The target is an FeS-binding protein from Chloroflexota, or possibly one domain of it: MSFLYGGPMSTHQLVRLTYPSNLLRVPVINQLIKEFDITVNILRAQIDAQNGWIDIELSGNMHIVEEAIQWLQNQGVKVEFIKE

The starting antibody Fv, numbered sequentially along each chain, is: VH: EVQLLESGGGLVQPGGSLRLSCAASGFTVSSYAMSWVRQAPGKGLEWVSSIFRLGGLTYYADSVKGRFTISRDNSKNTLYLQMNSLRAEDTAVYYCAREPHGGPGGKVSDPVWGQGTTVTVSS VL: QAVLTQPASLSASPGASASLTCTLRSGINVGNSRIYWYQQKPGSPPQYLLRYKSDSRKQQGSGVPSRFSGSKDASANAGILLISGLQSEDEADYYCMIAYNDGLVFGGGTKLTVL

Predicted complex (target, then binder):
Amino acid sequence: MSFLYGGPMSTHQLVRLTYPSNLLRVPVINQLIKEFDITVNILRAQIDAQNGWIDIELSGNMHIVEEAIQWLQNQGVKVEFIKE
Amino acid sequence: EVQLLESGGGLVQPGGSLRLSCAASGFTVSSYAMSWVRQAPGKGLEWVSSIFRLGGLTYYADSVKGRFTISRDNSKNTLYLQMNSLRAEDTAVYYCAREPHGGPGGKVSDPVWGQGTTVTVSS
Amino acid sequence: QAVLTQPASLSASPGASASLTCTLRSGINVGNSRIYWYQQKPGSPPQYLLRYKSDSRKQQGSGVPSRFSGSKDASANAGILLISGLQSEDEADYYCMIAYNDGLVFGGGTKLTVL
């Protein structure tokens, strides 16, 4: 654990996004970046014709990160908190 | 009906301590980011502190860091603000607030404010 | 320099429109900010009005009349709260708010007087 919390851009949320089948061809990450002033770092992904998940790190103001996570959930994306 | 009710305000000497409570009804406190916002007499709104649903992370305005602690008790559906080393400039009405949740086009919860509790710090 | 700057007061006539500005500090682009607006009447807590990022990314508070609307003036680096068809009950203090750094920041507020 390099950081506990605090400081500018201090919020790092590691999440697994699991896509419903109707979103597998939707540019969700591109839409996320356009909608919210946050940094998205893609760590790993597995996507095929029926299933898709992606692990990402969200960084920025925690109020905006919370809004971004809610936005993802409203799209139908499953969001799971990942511990490091 | 969503409601927030603050209590625990009062008159305290400089250097003293108070704990504010915010009882929530109509929603689960742990499902939302919650905040304290204060307003000094005749002045504007000042954000004090927030506690987030994910990980229970807490953040503070520079003016209160190290002196104030935000917390919640999920079994009582209640938010707290522990205020230590109080100063005259901490004199204000303290509001508890449920923070907005964002989302394009989707239905999200509006911010909700309590009625406030008054803290007066004077000799 | 303040993060958000609002004029201290504004007067307008009943039935007219008021345009309340919230100017962001140099270095913060209004286009990237979601701006929240609150109304506060004397002796009462603030009440949420609306939030605005863009015409496709906005939300009106529950029960808030449609004569309240948000917009932005990119050339002035400012958020705008427009109140049309002013009524006497619109006389209040108005605050803008954004997420900034590790927290939230409010503007200083504008006292709107309806004459």

Nothing here has been measured at the bench: all structures and effects on binding are computed predictions.

## Variant 1

We begin with VL Ala99Leu and VL Asp102Asn. The alanine rests against target Ile64, while the aspartate only grazes the target around Met9 and Asn61. Good idea or bad idea?

Bad idea: predicted binding drops, and the starting design remains our baseline. No reliable bound structure emerges, so we have no new contacts to inspect. Leucine may crowd the alanine's space, but either edit could be responsible.

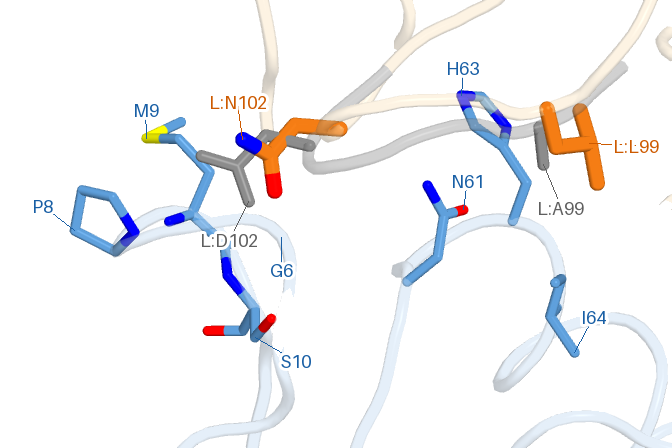
VL Ala99Leu and VL Asp102Asn near target Met9, Asn61 and Ile64, with old side chains in gray, new ones in orange and target residues in blue. Each close-up shows one of several predicted models, with close polar atoms joined by dashes; the text follows the consensus of the predictions, so the two can differ.

## Variant 2

Now pair VL Asp102Asn, at that same lightly touching position, with VH Arg53Lys. The arginine lies against target Glu66 and forms a salt bridge with it. Is the effect on affinity positive, negative or null?

About null, as modelled, so neither edit is kept. VH Lys53 loses the salt bridge but has a backbone hydrogen bond to target Glu66, as does VH Leu54 now. VL Asn102 bonds to the backbone of target Met9. Gains and losses may cancel.

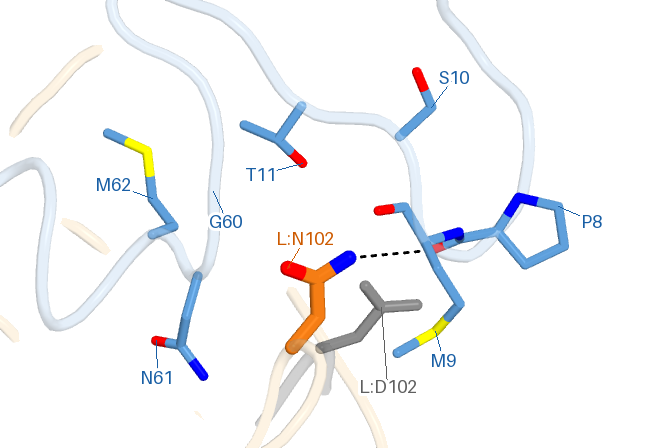
VL Asp102Asn beside target Pro8, Met9, Ser10 and Asn61.

## Variant 3

VH Leu54 touches target Gln13, and VL Asn32 hardly reaches target Asp37. Is VH Leu54Ile with VL Asn32Arg an upgrade?

Yes, a predicted upgrade, and both edits enter the baseline. VH Ile54 keeps target Gln13 and adds Met62, Glu66, Ile69 and Phe81, with a backbone hydrogen bond to Glu66. VL Arg32 settles against target Asp37, and VH Gly106 gains a backbone bond to target Asn74. Isoleucine's branching plausibly suits this largely hydrophobic patch, and arginine its acidic neighbour, but we cannot divide the credit.

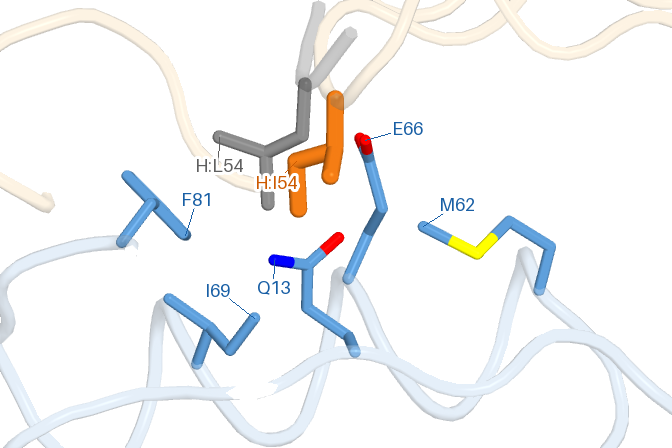
VH Leu54Ile among target Gln13, Met62, Glu66, Ile69 and Phe81.

## Variant 4

VH Gly106Asp replaces the glycine making that backbone bond to target Asn74. Would you call it favourable or unfavourable?

Neither; it looks neutral in the prediction, and the baseline stands. The aspartate only skims target Gln70 and Asn74, and VH His101 loses its packing against target Glu67. The glycine's bond appears dispensable.

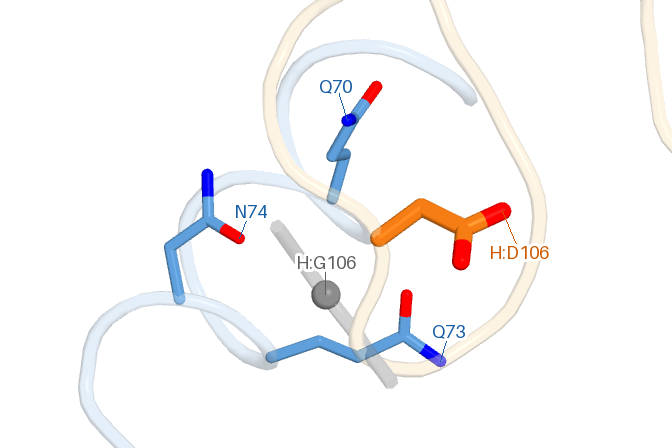
VH Gly106Asp near target Gln70, Gln73 and Asn74.

## Variant 5

Another glycine, VL Gly103, makes a backbone hydrogen bond to target Asn61. So, VL Gly103Leu: good idea or bad?

Bad: computed binding falls sharply, and we keep the glycine. The complex cannot be modelled with confidence. Perhaps the loop has no room for a side chain here, or needs a backbone shape that glycine adopts more easily.

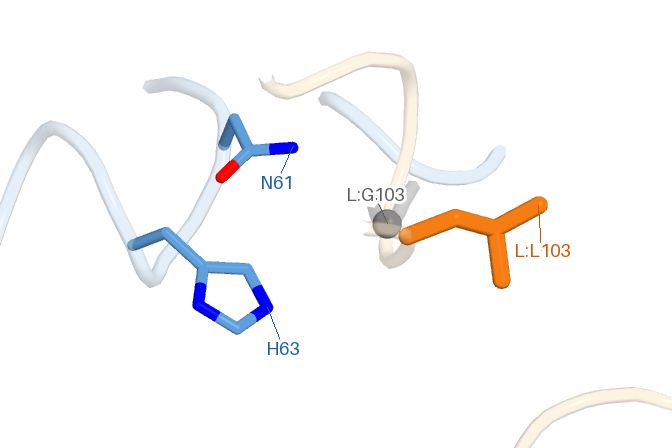
VL Gly103Leu beside target Asn61 and His63.

## Variant 6

Take VH Lys107Leu with VL Ala99His. The lysine brushes target Gln70 and Asn74, and the alanine sits on target Ile64. Do you expect a positive, negative or null effect?

Strongly negative, by prediction, so both edits are dropped. There is no trustworthy bound arrangement to examine. Since the lysine makes so little contact, suspicion falls on the bulky histidine, though this pair cannot prove it.

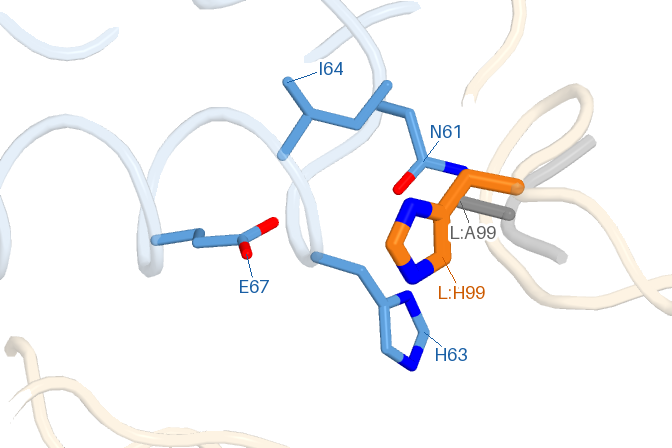
VL Ala99His with target Asn61, His63, Ile64 and Glu67.

## Variant 7

The ring of VH Phe52 lies across target Met62, His63 and Glu66. Is VH Phe52Asn an upgrade?

No, a predicted downgrade, and phenylalanine stays. Asparagine still meets target Met62 and Glu66 but loses His63. VH Ser50 also loses its hydrogen bond to that histidine, and VH Ile54 its packing against target Met62, although VH Arg53 gains a bond to target Gln73. The broad ring probably both covers this helix and steadies its own neighbours.

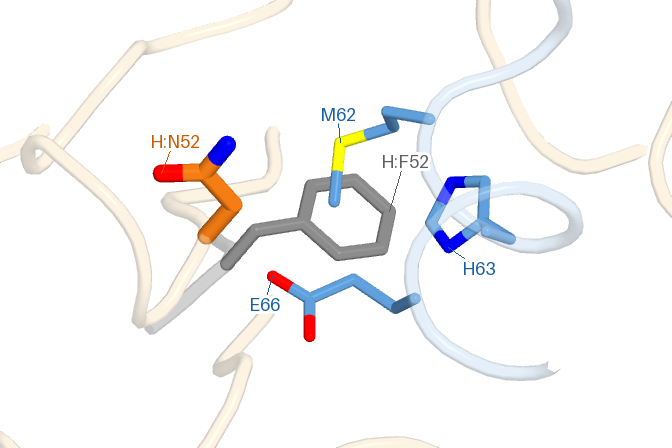
VH Phe52Asn facing target Met62, His63 and Glu66.

## Variant 8

VH Arg53 holds target Glu66 through packing, a salt bridge and a backbone hydrogen bond, while VH Lys107 sits loosely by target Gln70 and Asn74. Is VH Arg53Ser with VH Lys107Tyr favourable or unfavourable?

Neither: modelled binding is about the same, and the baseline is unchanged. Serine bonds to target Glu66 through both backbone and side chain, and VH Ala33 adds a backbone bond to it. The tyrosine scarcely meets target Asn74. Hydrogen bonds seem able to stand in for the salt bridge.

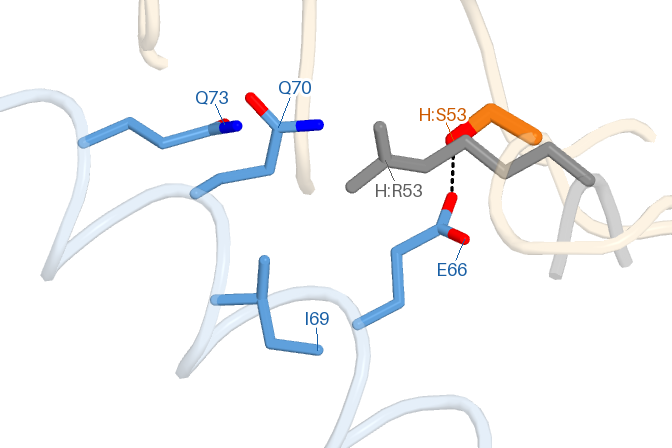
VH Arg53Ser near target Glu66, Ile69, Gln70 and Gln73.

## Variant 9

Consider VH Tyr59Leu with VL Ala99Ile. The tyrosine hydrogen-bonds to target Thr11 and leans on target Met62; the alanine contacts target Ile64. Good idea or bad idea?

Bad: predicted binding is far weaker, and neither edit survives. With no dependable structure, we can only infer why. Leucine lacks tyrosine's ring and hydroxyl, and isoleucine again enlarges VL position 99. Either or both could hurt.

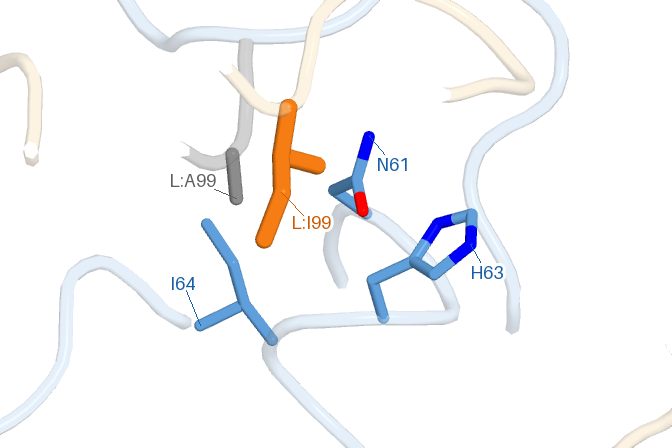
VL Ala99Ile beside target Asn61, His63 and Ile64.

## Variant 10

VH Arg53Ser returns, now with VL Asn101Gly. The arginine has its salt bridge to target Glu66, and the asparagine a backbone bond to target Asn61. Positive, negative or null?

Positive for predicted affinity, and this becomes the baseline. VH Ser53 and VH Ala33 again bond to target Glu66, and VL Gly101 preserves the bond to target Asn61. VH Glu99 gains packing against target His63, and VH His101 against target Gln70, while a few contacts go, including the bond from VH Tyr59 to target Thr11. The neutral result of variant 8 suggests that glycine contributes, perhaps by relaxing its loop, but neither edit is tested alone.

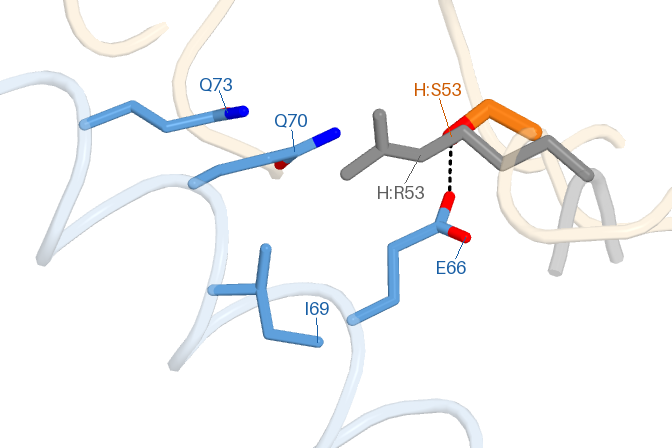
VH Arg53Ser with target Glu66, Ile69, Gln70 and Gln73.

## Variant 11

VL Arg34 grips target Glu35 by a salt bridge and a bond to its backbone. VL Ala99 now nestles against target Asn61 and Ile64. Is VL Arg34Asn with VL Ala99Trp an upgrade?

No, a steep downgrade in computed binding, so the baseline holds. Both new residues hydrogen-bond to target Glu67, and tryptophan presses against target His63 and Ile64. Yet the arginine's grip is gone, and VH loses contacts with target Glu66, Ile69 and Gln70. The missing charge may matter, or the large ring may shift the whole interface.

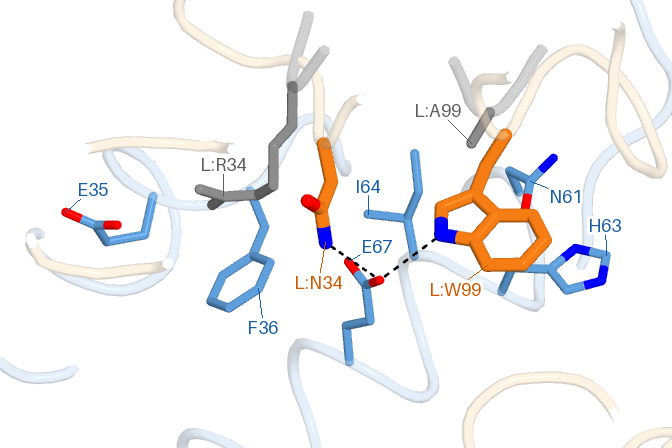
VL Ala99Trp and VL Arg34Asn among target Glu35, His63, Ile64 and Glu67.

## Variant 12

VH Ser53 bonds to target Glu66 through its hydroxyl and its backbone. Is VH Ser53Gly favourable or unfavourable?

Very unfavourable, the prediction says, and serine remains. Glycine hardly engages target Glu66, and VH Ala33 loses its bond there too. Packing of VH Ile54 against target Ile69 and VH Glu99 against target His63 also disappears. Arginine, lysine and serine are all tolerated, so this position seems to need a polar side chain facing the glutamate, or a backbone less flexible than glycine's.

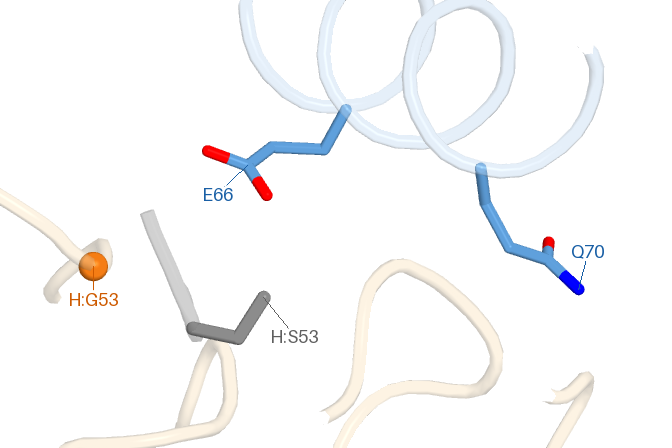
VH Ser53Gly near target Glu66 and Gln70.

## Variant 13

VH Gly102 makes a backbone hydrogen bond to target Gln70. What about VH Gly102Tyr: good idea or bad?

Good idea: predicted affinity rises greatly, and tyrosine joins the baseline. The backbone bond persists, the ring lies against target Phe36, Glu67, Gln70 and Trp71, and the hydroxyl bonds to target Glu35. Filling this partly aromatic site apparently far outweighs a lost bond between VL Tyr36 and target Glu67.

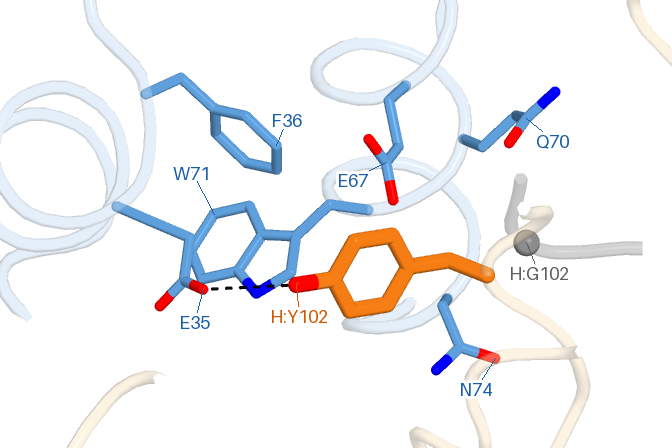
VH Gly102Tyr among target Glu35, Phe36, Glu67, Gln70 and Trp71.

## Variant 14

Next come VL Asn29Thr and VL Ala99Gly. The asparagine has no lasting target contact, while the alanine touches target Asn61 and Ile64. Is the effect positive, negative or null?

Negative, as modelled, and we keep neither. Threonine likewise makes no steady contact, and glycine merely grazes target Asn61. VH Tyr59 also loses its hold on target Ser10, though VL Asp102 picks up target Met9. Removal of alanine's methyl group is the likelier cause.

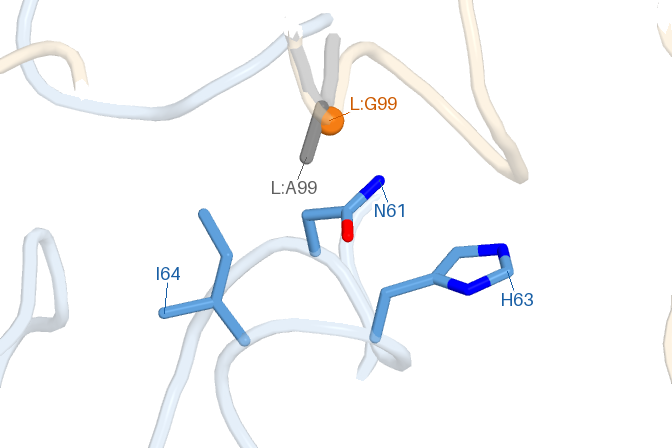
VL Ala99Gly beside target Asn61, His63 and Ile64.

## Variant 15

VH Tyr102 spans target Glu35, Phe36, Glu67, Gln70 and Trp71, and VL Leu104 rests on target His63. Is VH Tyr102Met with VL Leu104Trp an upgrade?

No, a predicted downgrade, which leaves the baseline in place. Methionine contacts target Gln70, Trp71 and Asn74 but gives up Glu35, Phe36 and Glu67. Tryptophan keeps the packing against target His63 and adds a hydrogen bond. Losing tyrosine's ring and hydroxyl plausibly explains the drop, although the tryptophan's bulk could contribute.

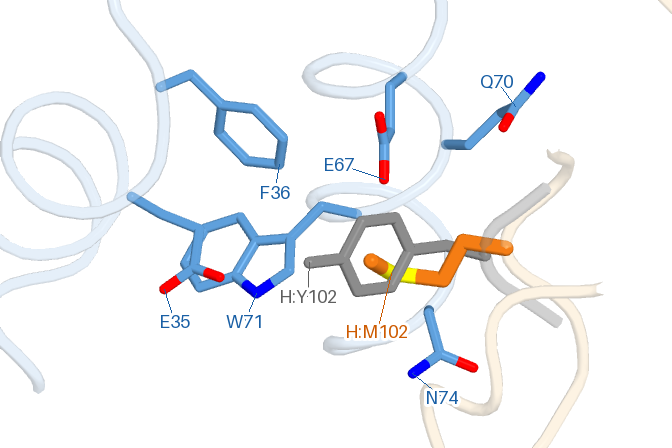
VH Tyr102Met with target Glu35, Phe36, Gln70, Trp71 and Asn74.

## What the target wants

The best design is variant 13, predicted to bind far better than the start. It carries VH Arg53Ser, Leu54Ile and Gly102Tyr, with VL Asn32Arg and Asn101Gly: VH: EVQLLESGGGLVQPGGSLRLSCAASGFTVSSYAMSWVRQAPGKGLEWVSSIFSIGGLTYYADSVKGRFTISRDNSKNTLYLQMNSLRAEDTAVYYCAREPHYGPGGKVSDPVWGQGTTVTVSS VL: QAVLTQPASLSASPGASASLTCTLRSGINVGRSRIYWYQQKPGSPPQYLLRYKSDSRKQQGSGVPSRFSGSKDASANAGILLISGLQSEDEADYYCMIAYGDGLVFGGGTKLTVL

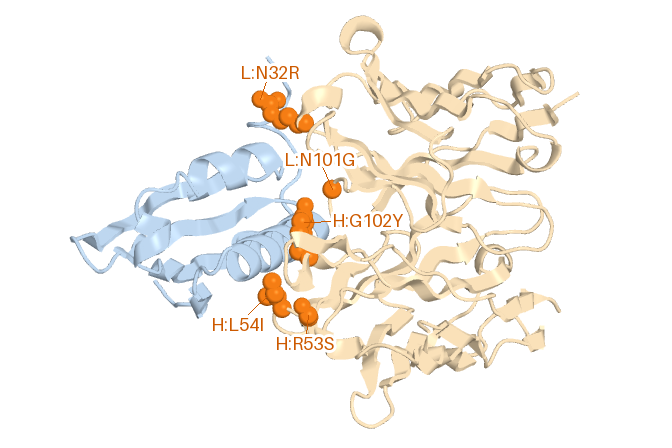
The whole final complex, with the target in pale blue, the binder in pale orange and side chains that differ from the start as orange spheres.

The predictions favour a binder that covers the target helix from Met62 to Asn74. On VH, that means an aromatic ring at 52, a hydrogen-bond donor such as serine at 53 for target Glu66, and a branched hydrophobic residue at 54. Best supported is tyrosine at VH 102, which reaches from that helix to target Glu35 and Phe36.

On VL, they favour small residues near target Asn61 and Ile64: alanine at 99 and glycine at 101 and 103. Basic residues, VL Arg32, Arg34, Arg51, Lys53 and Arg57, face the target's acidic Glu35, Asp37 and Glu67, though none is tested alone.

They argue against glycine at VH 53, leucine at VL 103, and removing the rings at VH 52 or 102. Replacing VL Ala99 also looks best avoided: every variant with a larger or smaller residue there fares worse, albeit always alongside a second edit.